# Minibinder substitutions against a DUF2147 domain-containing protein

The target is a DUF2147 domain-containing protein from Cyclobacteriaceae.

Target sequence: MEKVNKVIITIFLVIAAFQAHAQESINGIWLTEEGNSKVEIYQKGDKSFGKVVWLEQPTDQNGNPVTDRNNPNKDLRNRQVLGIDMLKDLQYRNGKWYGKIYAPKRGLELDVVLVGLGKEKLELNVSYRGFTRKQTWTRSTL

Starting binder sequence: MEEVVNRLYAALVEFNIELVQHEEAGRPIPRALLDAILAVLDQLEAELRAKRGEDEALAEESLRKVDDFRRSARRRFAASHQ

Here is the predicted structure of the unmutated complex.
């Protein structure tokens, strides 16, 4: 009885540690497919997020920081694009991350599924109202 | 072949976003938008047919997507002018 309980507890701890390790596998900095931004994927609780940490063109023609000017919420339009969460509420399940991607240029939030392709590439399947496209992001540094 | 198919799906997402924006605003879809959609689809169809031998099943599936979207775009254009 006591040995069986210890085995069950040990199996649970191993499974939980494995799942936590798998979820963090996409953490880090990624260069977007267009090459114009870098996104840092990080965990907060049981979800993952992606923060814009670099922009190829961080300022507009007047030297002002690029803002989230097309956001449907007018109260958010003056925030800088640098530092916002582009990837939101990613939930890990069976080797994939399911959540949202926000496109500042369109002011639009789309569905996204992420799949790691080895350590160096990340496949994103971006969907909007029944239409889906792929993007590939490449692991990077600042 | 995979690169052409990726460009097709990217274009379809973009065109659908633009069509939806006019439809939800109650605005007629511009003729120029329809013409641009059809021109891009014609070019992508030509590229798919040129690369058909690389993956015939994927090319056929992709060509069906092109045809389906043409019909959808024309129908949505007509409906937006009623």
């Amino acid at each position: 009885m006591e040995k069986v309980n210890k085995v069950i507890i040990t199996i649970f701890l191993v499974i939980a540690a494995f799942q936590a390790h798998a979820q963090e596998s996409i953490n880090g900095i990624w260069l977007t497919e267009e090459g114009n931004s870098k996104v840092e994927i990080y965990q907060k609780g049981d979800k993952s997020f992606g923060k814009v940490v670099w922009l190829e063109q961080p300022t507009d023609q007047n030297g002002n920081p690029v803002t989230d000017r097309n956001n449907p919420n007018k109260d958010l339009r003056n925030r800088q694009v640098l530092g916002i969460d582009m990837l939101k509420d990613l939930q890990y399940r069976n080797g994939k991350w399911y959540g949202k991607i926000y496109a500042p240029k369109r002011g639009l939030e789309l569905d996204v599924v992420l799949v790691g392709l080895g350590k160096e590439k990340l496949e994103l399947n971006v969907s909007y109202r029944g239409f889906t496209r792929k993007q590939t992001w490449t692991r990077s540094t600042l | 072949m995979e690169e052409v198919v990726n460009r097709l799906y990217a274009a379809l997402v973009e065109f659908n976003i633009e069509l939806v924006q006019h439809e939800e605003a109650g605005r007629p879809i511009p003729r120029a938008l329809l013409d641009a959609i059809l021109a891009v689809l014609d070019q992508l169809e030509a590229e798919l047919r040129a690369k058909r031998g690389e993956d015939e099943a994927l090319a056929e599936e992709s060509l069906r997507k092109v045809d389906d979207f043409r019909r959808s775009a024309r129908r949505r254009f007509a409906a937006s002018h009623q």

All structures and effects described here are computational predictions, with mutants compared by interface score and not by experiment.

## V13->S + V20->R

The mutant V13->S + V20->R is far inferior to the starting design by the score. Both positions lie in binder helix 1, where V13 rests against target F131, T132 and R133, and V20 only grazes target Y128 and R129. The mutant cannot be placed with confidence. Serine gives up nonpolar surface, and arginine brings positive charge near R129, so either could be responsible.

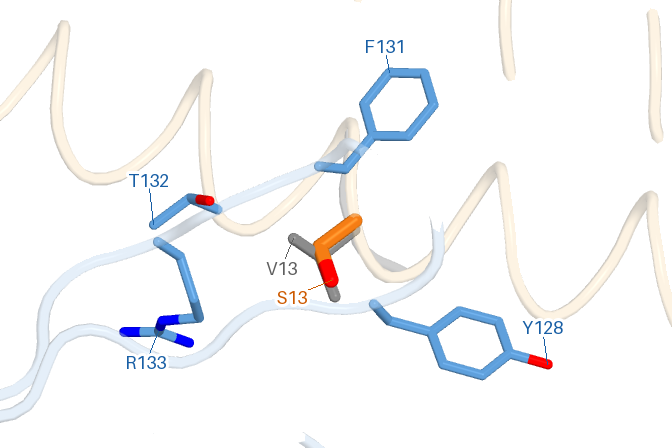
V13->S laid onto the earlier pose by target Y128, F131, T132 and R133, with the old side chain gray, the new one orange and target residues blue. Dashes in these pictures mark polar contacts in a single prediction; the text goes by what most predictions agree on, which may be fewer bonds.

## E18->D

With E18->D, predicted affinity increases. E18, in binder helix 1, has no consistent contact with the target, whereas D18 forms a salt bridge with target R106. The charge is unchanged, so the shorter side chain probably holds its carboxylate in a better place to meet the arginine. This mutant becomes the incumbent.

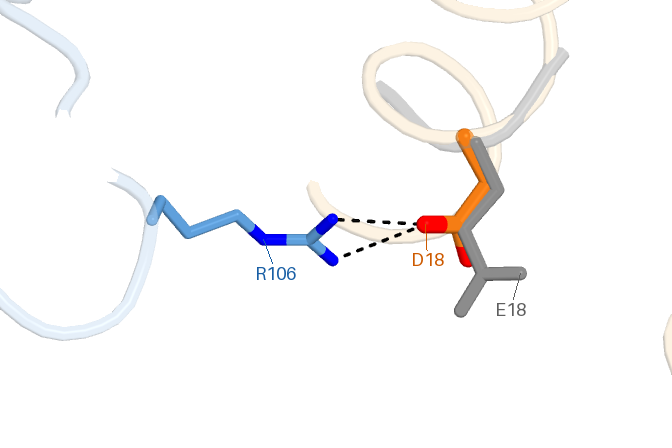
E18->D with target R106.

## V13->A + D18->S

Predicted affinity decreases sharply for V13->A + D18->S. The binder adopts a different pose, in which A13 lies against target R106 instead of F131, T132 and R133. S18 loses the salt bridge to R106 and finds no lasting replacement. Nonpolar bulk and a charge pair disappear together, and their effects cannot be separated.

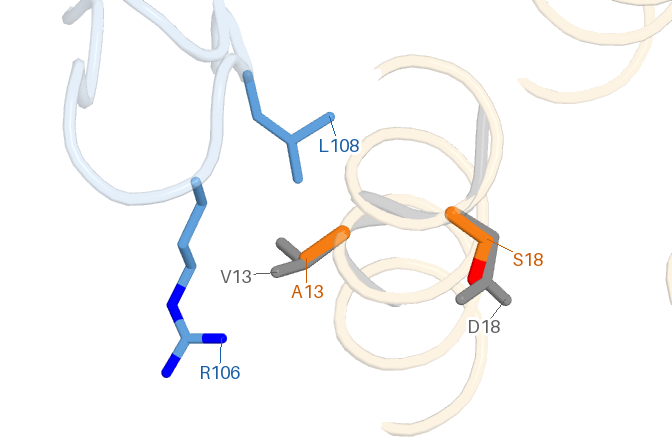
V13->A + D18->S near target R106 and L108, with the old binder laid onto the new pose.

## A10->L

A10->L is much inferior to the incumbent by the score. Alanine and leucine at this helix 1 position both contact target R133, so the contacts do not explain the drop. One possibility is that the helix sits too close to R133 to accommodate a larger side chain comfortably.

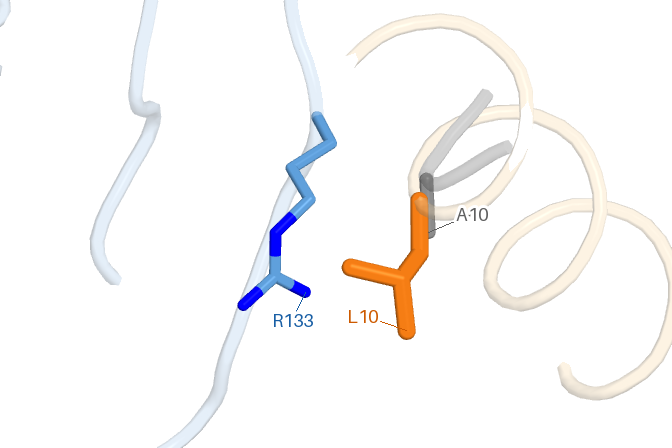
A10->L with target R133.

## I17->V

The substitution I17->V brings a large decrease in predicted affinity. In the incumbent, I17 extends from helix 1 to target R106, L108 and Y128, a patch where a hydrocarbon side chain can meet the arginine's stem, a leucine and an aromatic ring. With valine, no reliable pose emerges. Valine is just one carbon smaller, which suggests that the patch needs isoleucine's full reach.

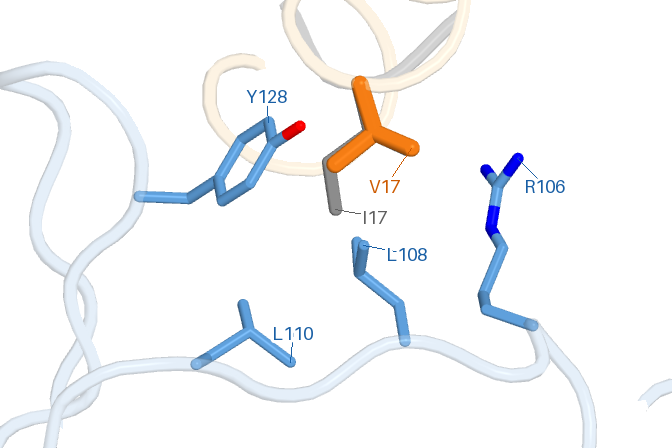
I17->V among target R106, L108, L110 and Y128.

## E14->D + E24->F

By the score, E14->D + E24->F falls far below the incumbent. Both glutamates of binder helix 1 form salt bridges, E14 with target R106 and E24 with target R129. The mutant shortens the first and replaces the second with an uncharged ring, and its placement is uncertain. This pair alone cannot show which substitution matters.

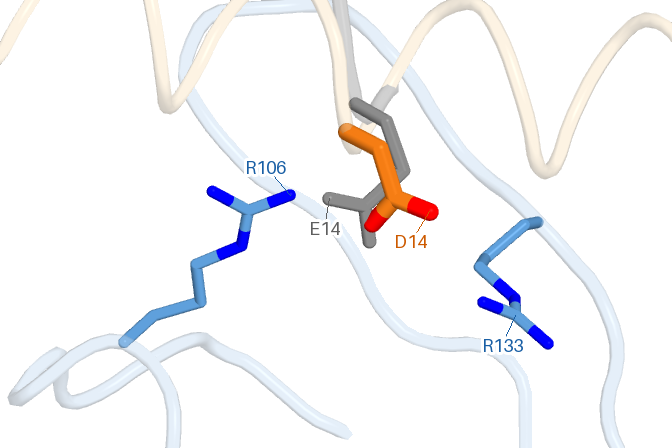
E14->D with target R106 and R133.

## I17->R + F69->I

Combining I17->R + F69->I decreases predicted affinity greatly. Binder I17 normally fills the patch at target R106, L108 and Y128, while F69 reaches from helix 3 to target F131. The mutant has no trustworthy pose. A positive charge beside R106 and the loss of an aromatic partner for F131 are both plausible causes.

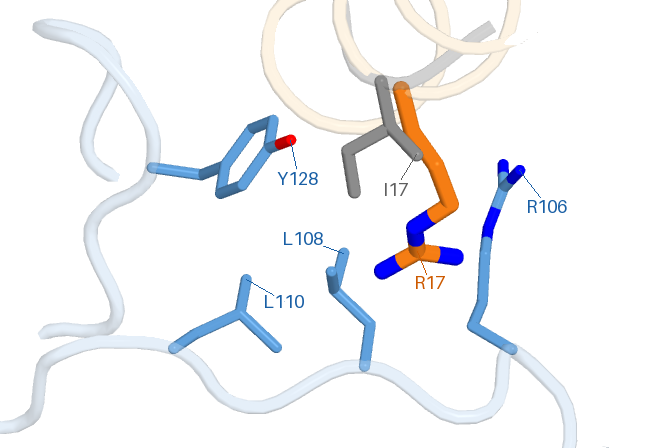
I17->R laid onto the earlier pose by target R106, L108, L110 and Y128.

## E14->A

E14->A leaves the binder far inferior by the score. Alanine removes the carboxylate that pairs with target R106, and the binder no longer settles into a dependable pose. D18 is still present, so it apparently cannot make up for the missing acid at position 14.

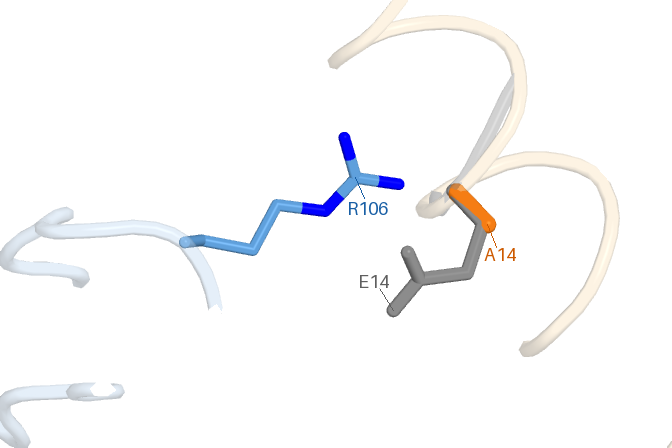
E14->A laid onto the earlier pose by target R106.

## E14->D

Predicted affinity is essentially unchanged by E14->D alone. D14 keeps the salt bridge to target R106 and adds a backbone hydrogen bond with that residue. Taken with the alanine mutant, this suggests that charge matters more than length here. It also points to E24->F as the likely source of the loss in E14->D + E24->F. The incumbent retains E14.

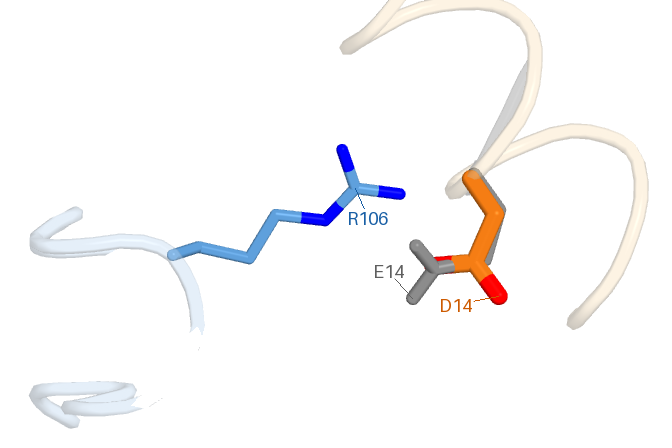
E14->D with target R106.

## Y9->W

The Y9->W mutant is inferior by the score. Tyrosine, in binder helix 1, lies against target R133, and tryptophan does the same. The larger ring gains no new partner, but the contacts give no clear reason for the decline.

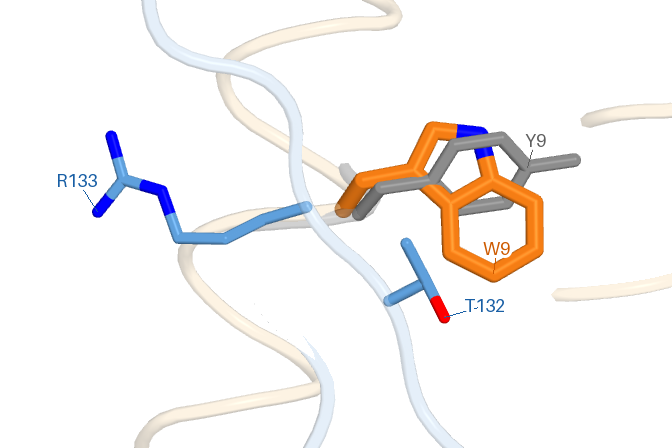
Y9->W with target T132 and R133.

## I17->T

For I17->T, predicted affinity decreases steeply. The contacts of binder I17 with target R106, L108 and Y128 give way to an uncertain pose. Threonine is branched like isoleucine, but it is shorter and carries a hydroxyl. As with valine, the likely problem is too little hydrocarbon to fill the patch.

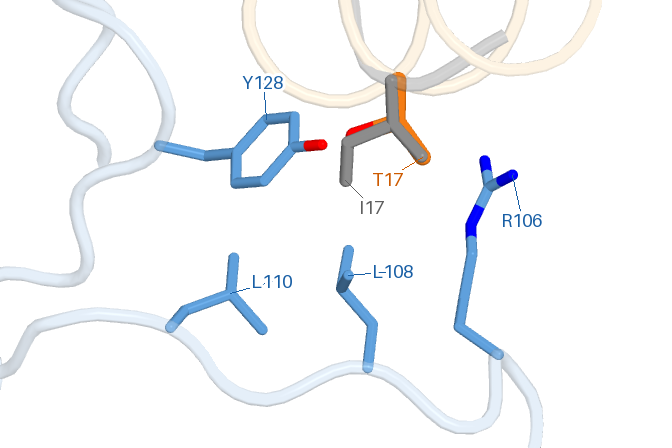
I17->T laid onto the earlier pose by target R106, L108, L110 and Y128.

## I17->T + E24->K

The double mutant I17->T + E24->K is also far inferior by the score, and it lacks a credible pose. It shrinks binder residue 17 and reverses the charge that pairs with target R129. Repulsion between lysine and arginine is plausible, but I17->T already causes a large loss alone, so little can be learned about K24.

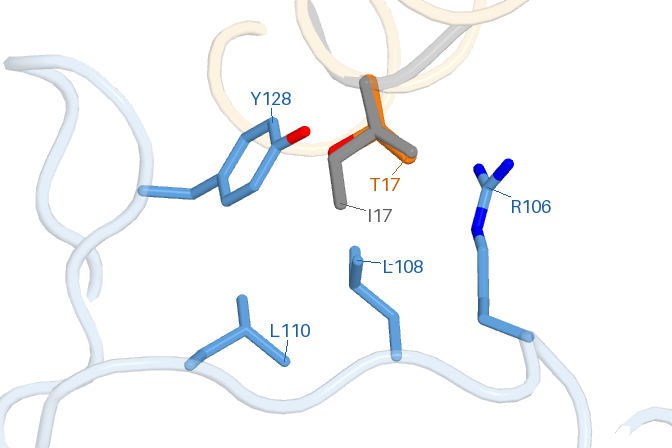
I17->T from the double mutant, laid onto the earlier pose by target R106, L108, L110 and Y128.

## N16->A

N16->A decreases predicted affinity. N16, in binder helix 1, touches target F131, while A16 touches both F131 and Y128. The added neighbor does not account for the loss, though a methyl group may simply offer less surface than an amide side chain.

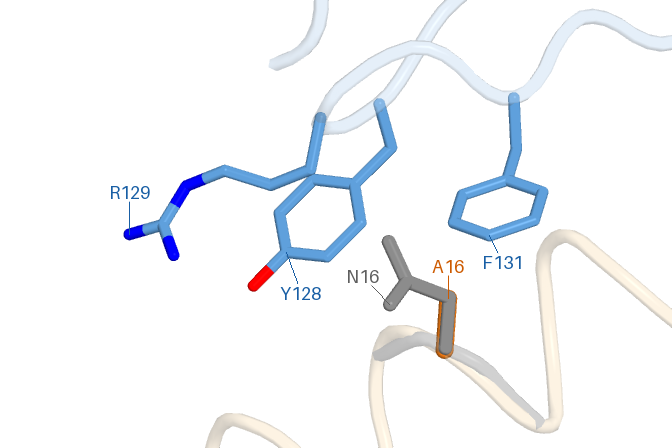
N16->A with target Y128, R129 and F131.

## E24->Y

With E24->Y, the design is much inferior by the score. Tyrosine cannot replace the salt bridge from binder E24 to target R129, and the modelled pose becomes unreliable. An aromatic ring can stack on arginine, but this result and the phenylalanine mutant both suggest that R129 is better served by a negative charge.

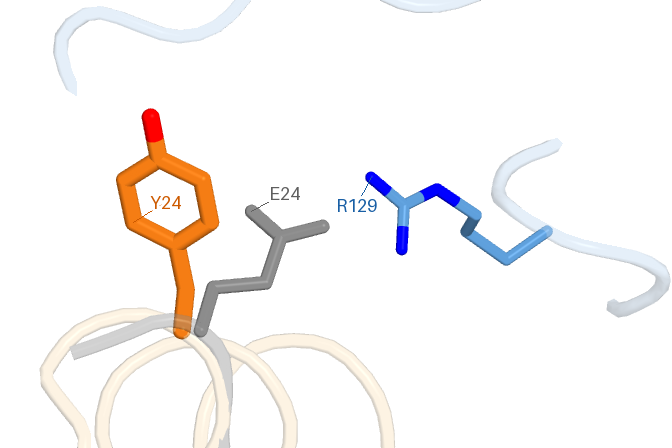
E24->Y laid onto the earlier pose by target R129.

## N16->Q

N16->Q is superior to the incumbent by the score. Where asparagine meets only target F131, glutamine lies against Y128, R129 and F131 and forms a hydrogen bond to the backbone of R129. The extra methylene probably lets the amide reach this loop backbone while the side chain covers the neighboring rings. The new incumbent carries E18->D + N16->Q.

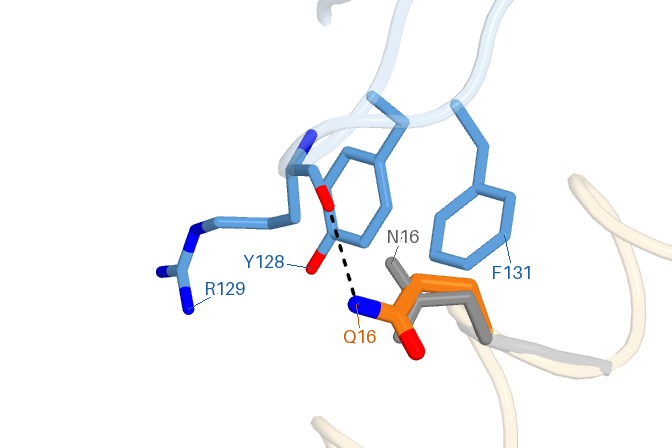
N16->Q with target Y128, R129 and F131.

## L12->P

A large decrease in predicted affinity follows L12->P. Binder L12 sits against target F131, and the proline mutant cannot be positioned reliably. Proline lacks the backbone NH needed for helical hydrogen bonding, so it may distort helix 1 as well as remove leucine's nonpolar contact.

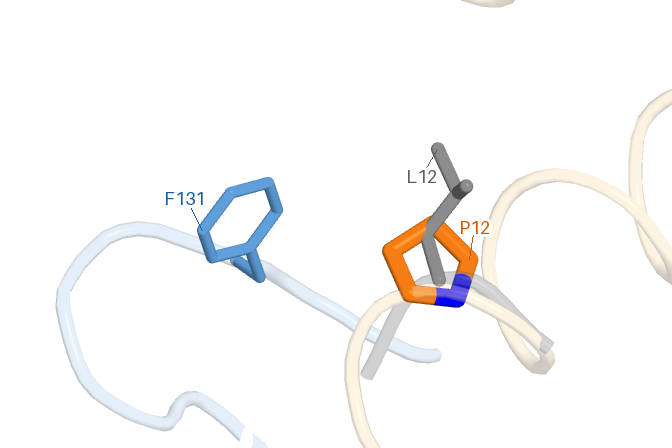
L12->P with target F131.

## A10->N + D18->S

The mutant A10->N + D18->S is far inferior by the score. Binder N10 still contacts target R133, as alanine does, while S18 trades the salt bridge with target R106 for a hydrogen bond. Crowding at position 10 would agree with the leucine result, and a neutral hydroxyl should attract arginine less than a carboxylate does. Neither substitution is tested alone.

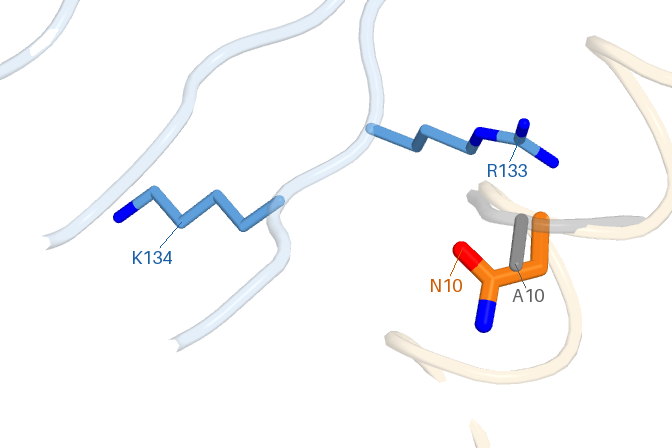
A10->N with target R133 and K134.

## Y9->D + R75->E

Predicted affinity increases with Y9->D + R75->E. Binder D9 touches target R133, as tyrosine does, without a modelled salt bridge. Position 75, in helix 3, has no persistent target contact as either arginine or glutamate. The contacts therefore do not explain the gain. Both substitutions make the binder more negative, which may suit this arginine-rich site, but neither can be credited alone. Both join the incumbent.

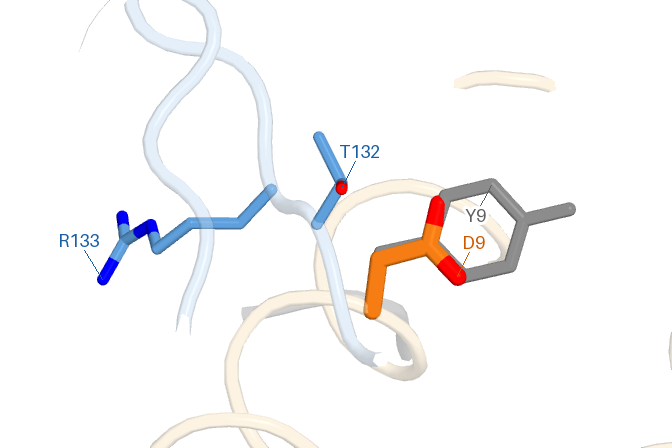
Y9->D with target T132 and R133.

## L12->F + Q16->L

By the score, L12->F + Q16->L is inferior to the incumbent. Binder F12 keeps leucine's contact with target F131. L16 still meets target Y128 and F131, but loses both the contact with R129 and the hydrogen bond to its backbone. Elsewhere, binder E14 gains a salt bridge with target R133. The lost hydrogen bond is a plausible cause of the decline, although the bulkier F12 may contribute.

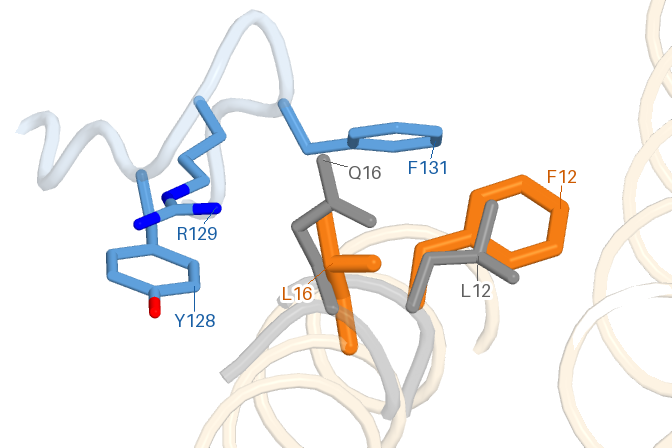
L12->F + Q16->L with target Y128, R129 and F131.

## Final design

The best design overall carries Y9->D + N16->Q + E18->D + R75->E. It is far superior to the starting design by the score, and its interface is predicted with confidence.

Final binder sequence: MEEVVNRLDAALVEFQIDLVQHEEAGRPIPRALLDAILAVLDQLEAELRAKRGEDEALAEESLRKVDDFRRSARERFAASHQ

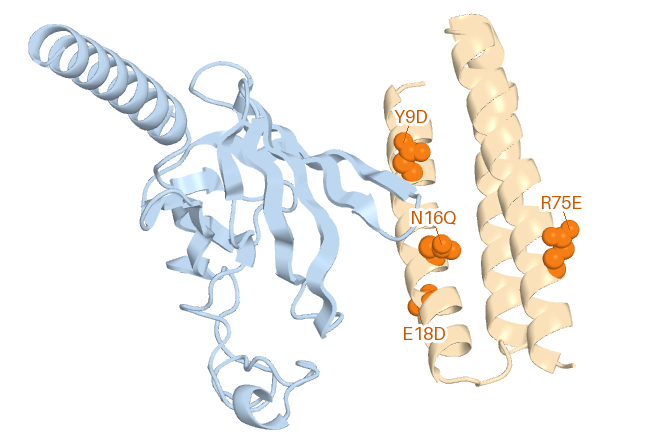
The whole final complex, with the target pale blue, the binder pale orange and the side chains that differ from the start shown as orange spheres.

## What the target favors

The predictions favor a helix that lays nonpolar side chains across the target's strands and presents acids to its loop arginines. Binder helix 1 carries nearly the whole interface, with F69 contributing from helix 3.

Isoleucine is preferred at binder position 17, against target R106, L108 and Y128, where even valine gives a large predicted loss. Binder L12, V13 and F69 cover target F131, and V20 lies against Y128 and R129 in the final model. These are sensible to keep nonpolar, although V13, V20 and F69 are changed only alongside other residues.

Target R106 is best matched by either glutamate or aspartate at binder position 14, together with aspartate at 18. Target R129 is served by glutamate at 24 and by glutamine at 16, which reaches its backbone. Near target R133, the predictions favor alanine at 10. Aspartate at 9 and glutamate at 75 are supported only as a pair.

The models argue against removing the acids at 14 and 24, shortening residue 17, enlarging residue 10, placing tryptophan at 9 or introducing proline into the binding helix.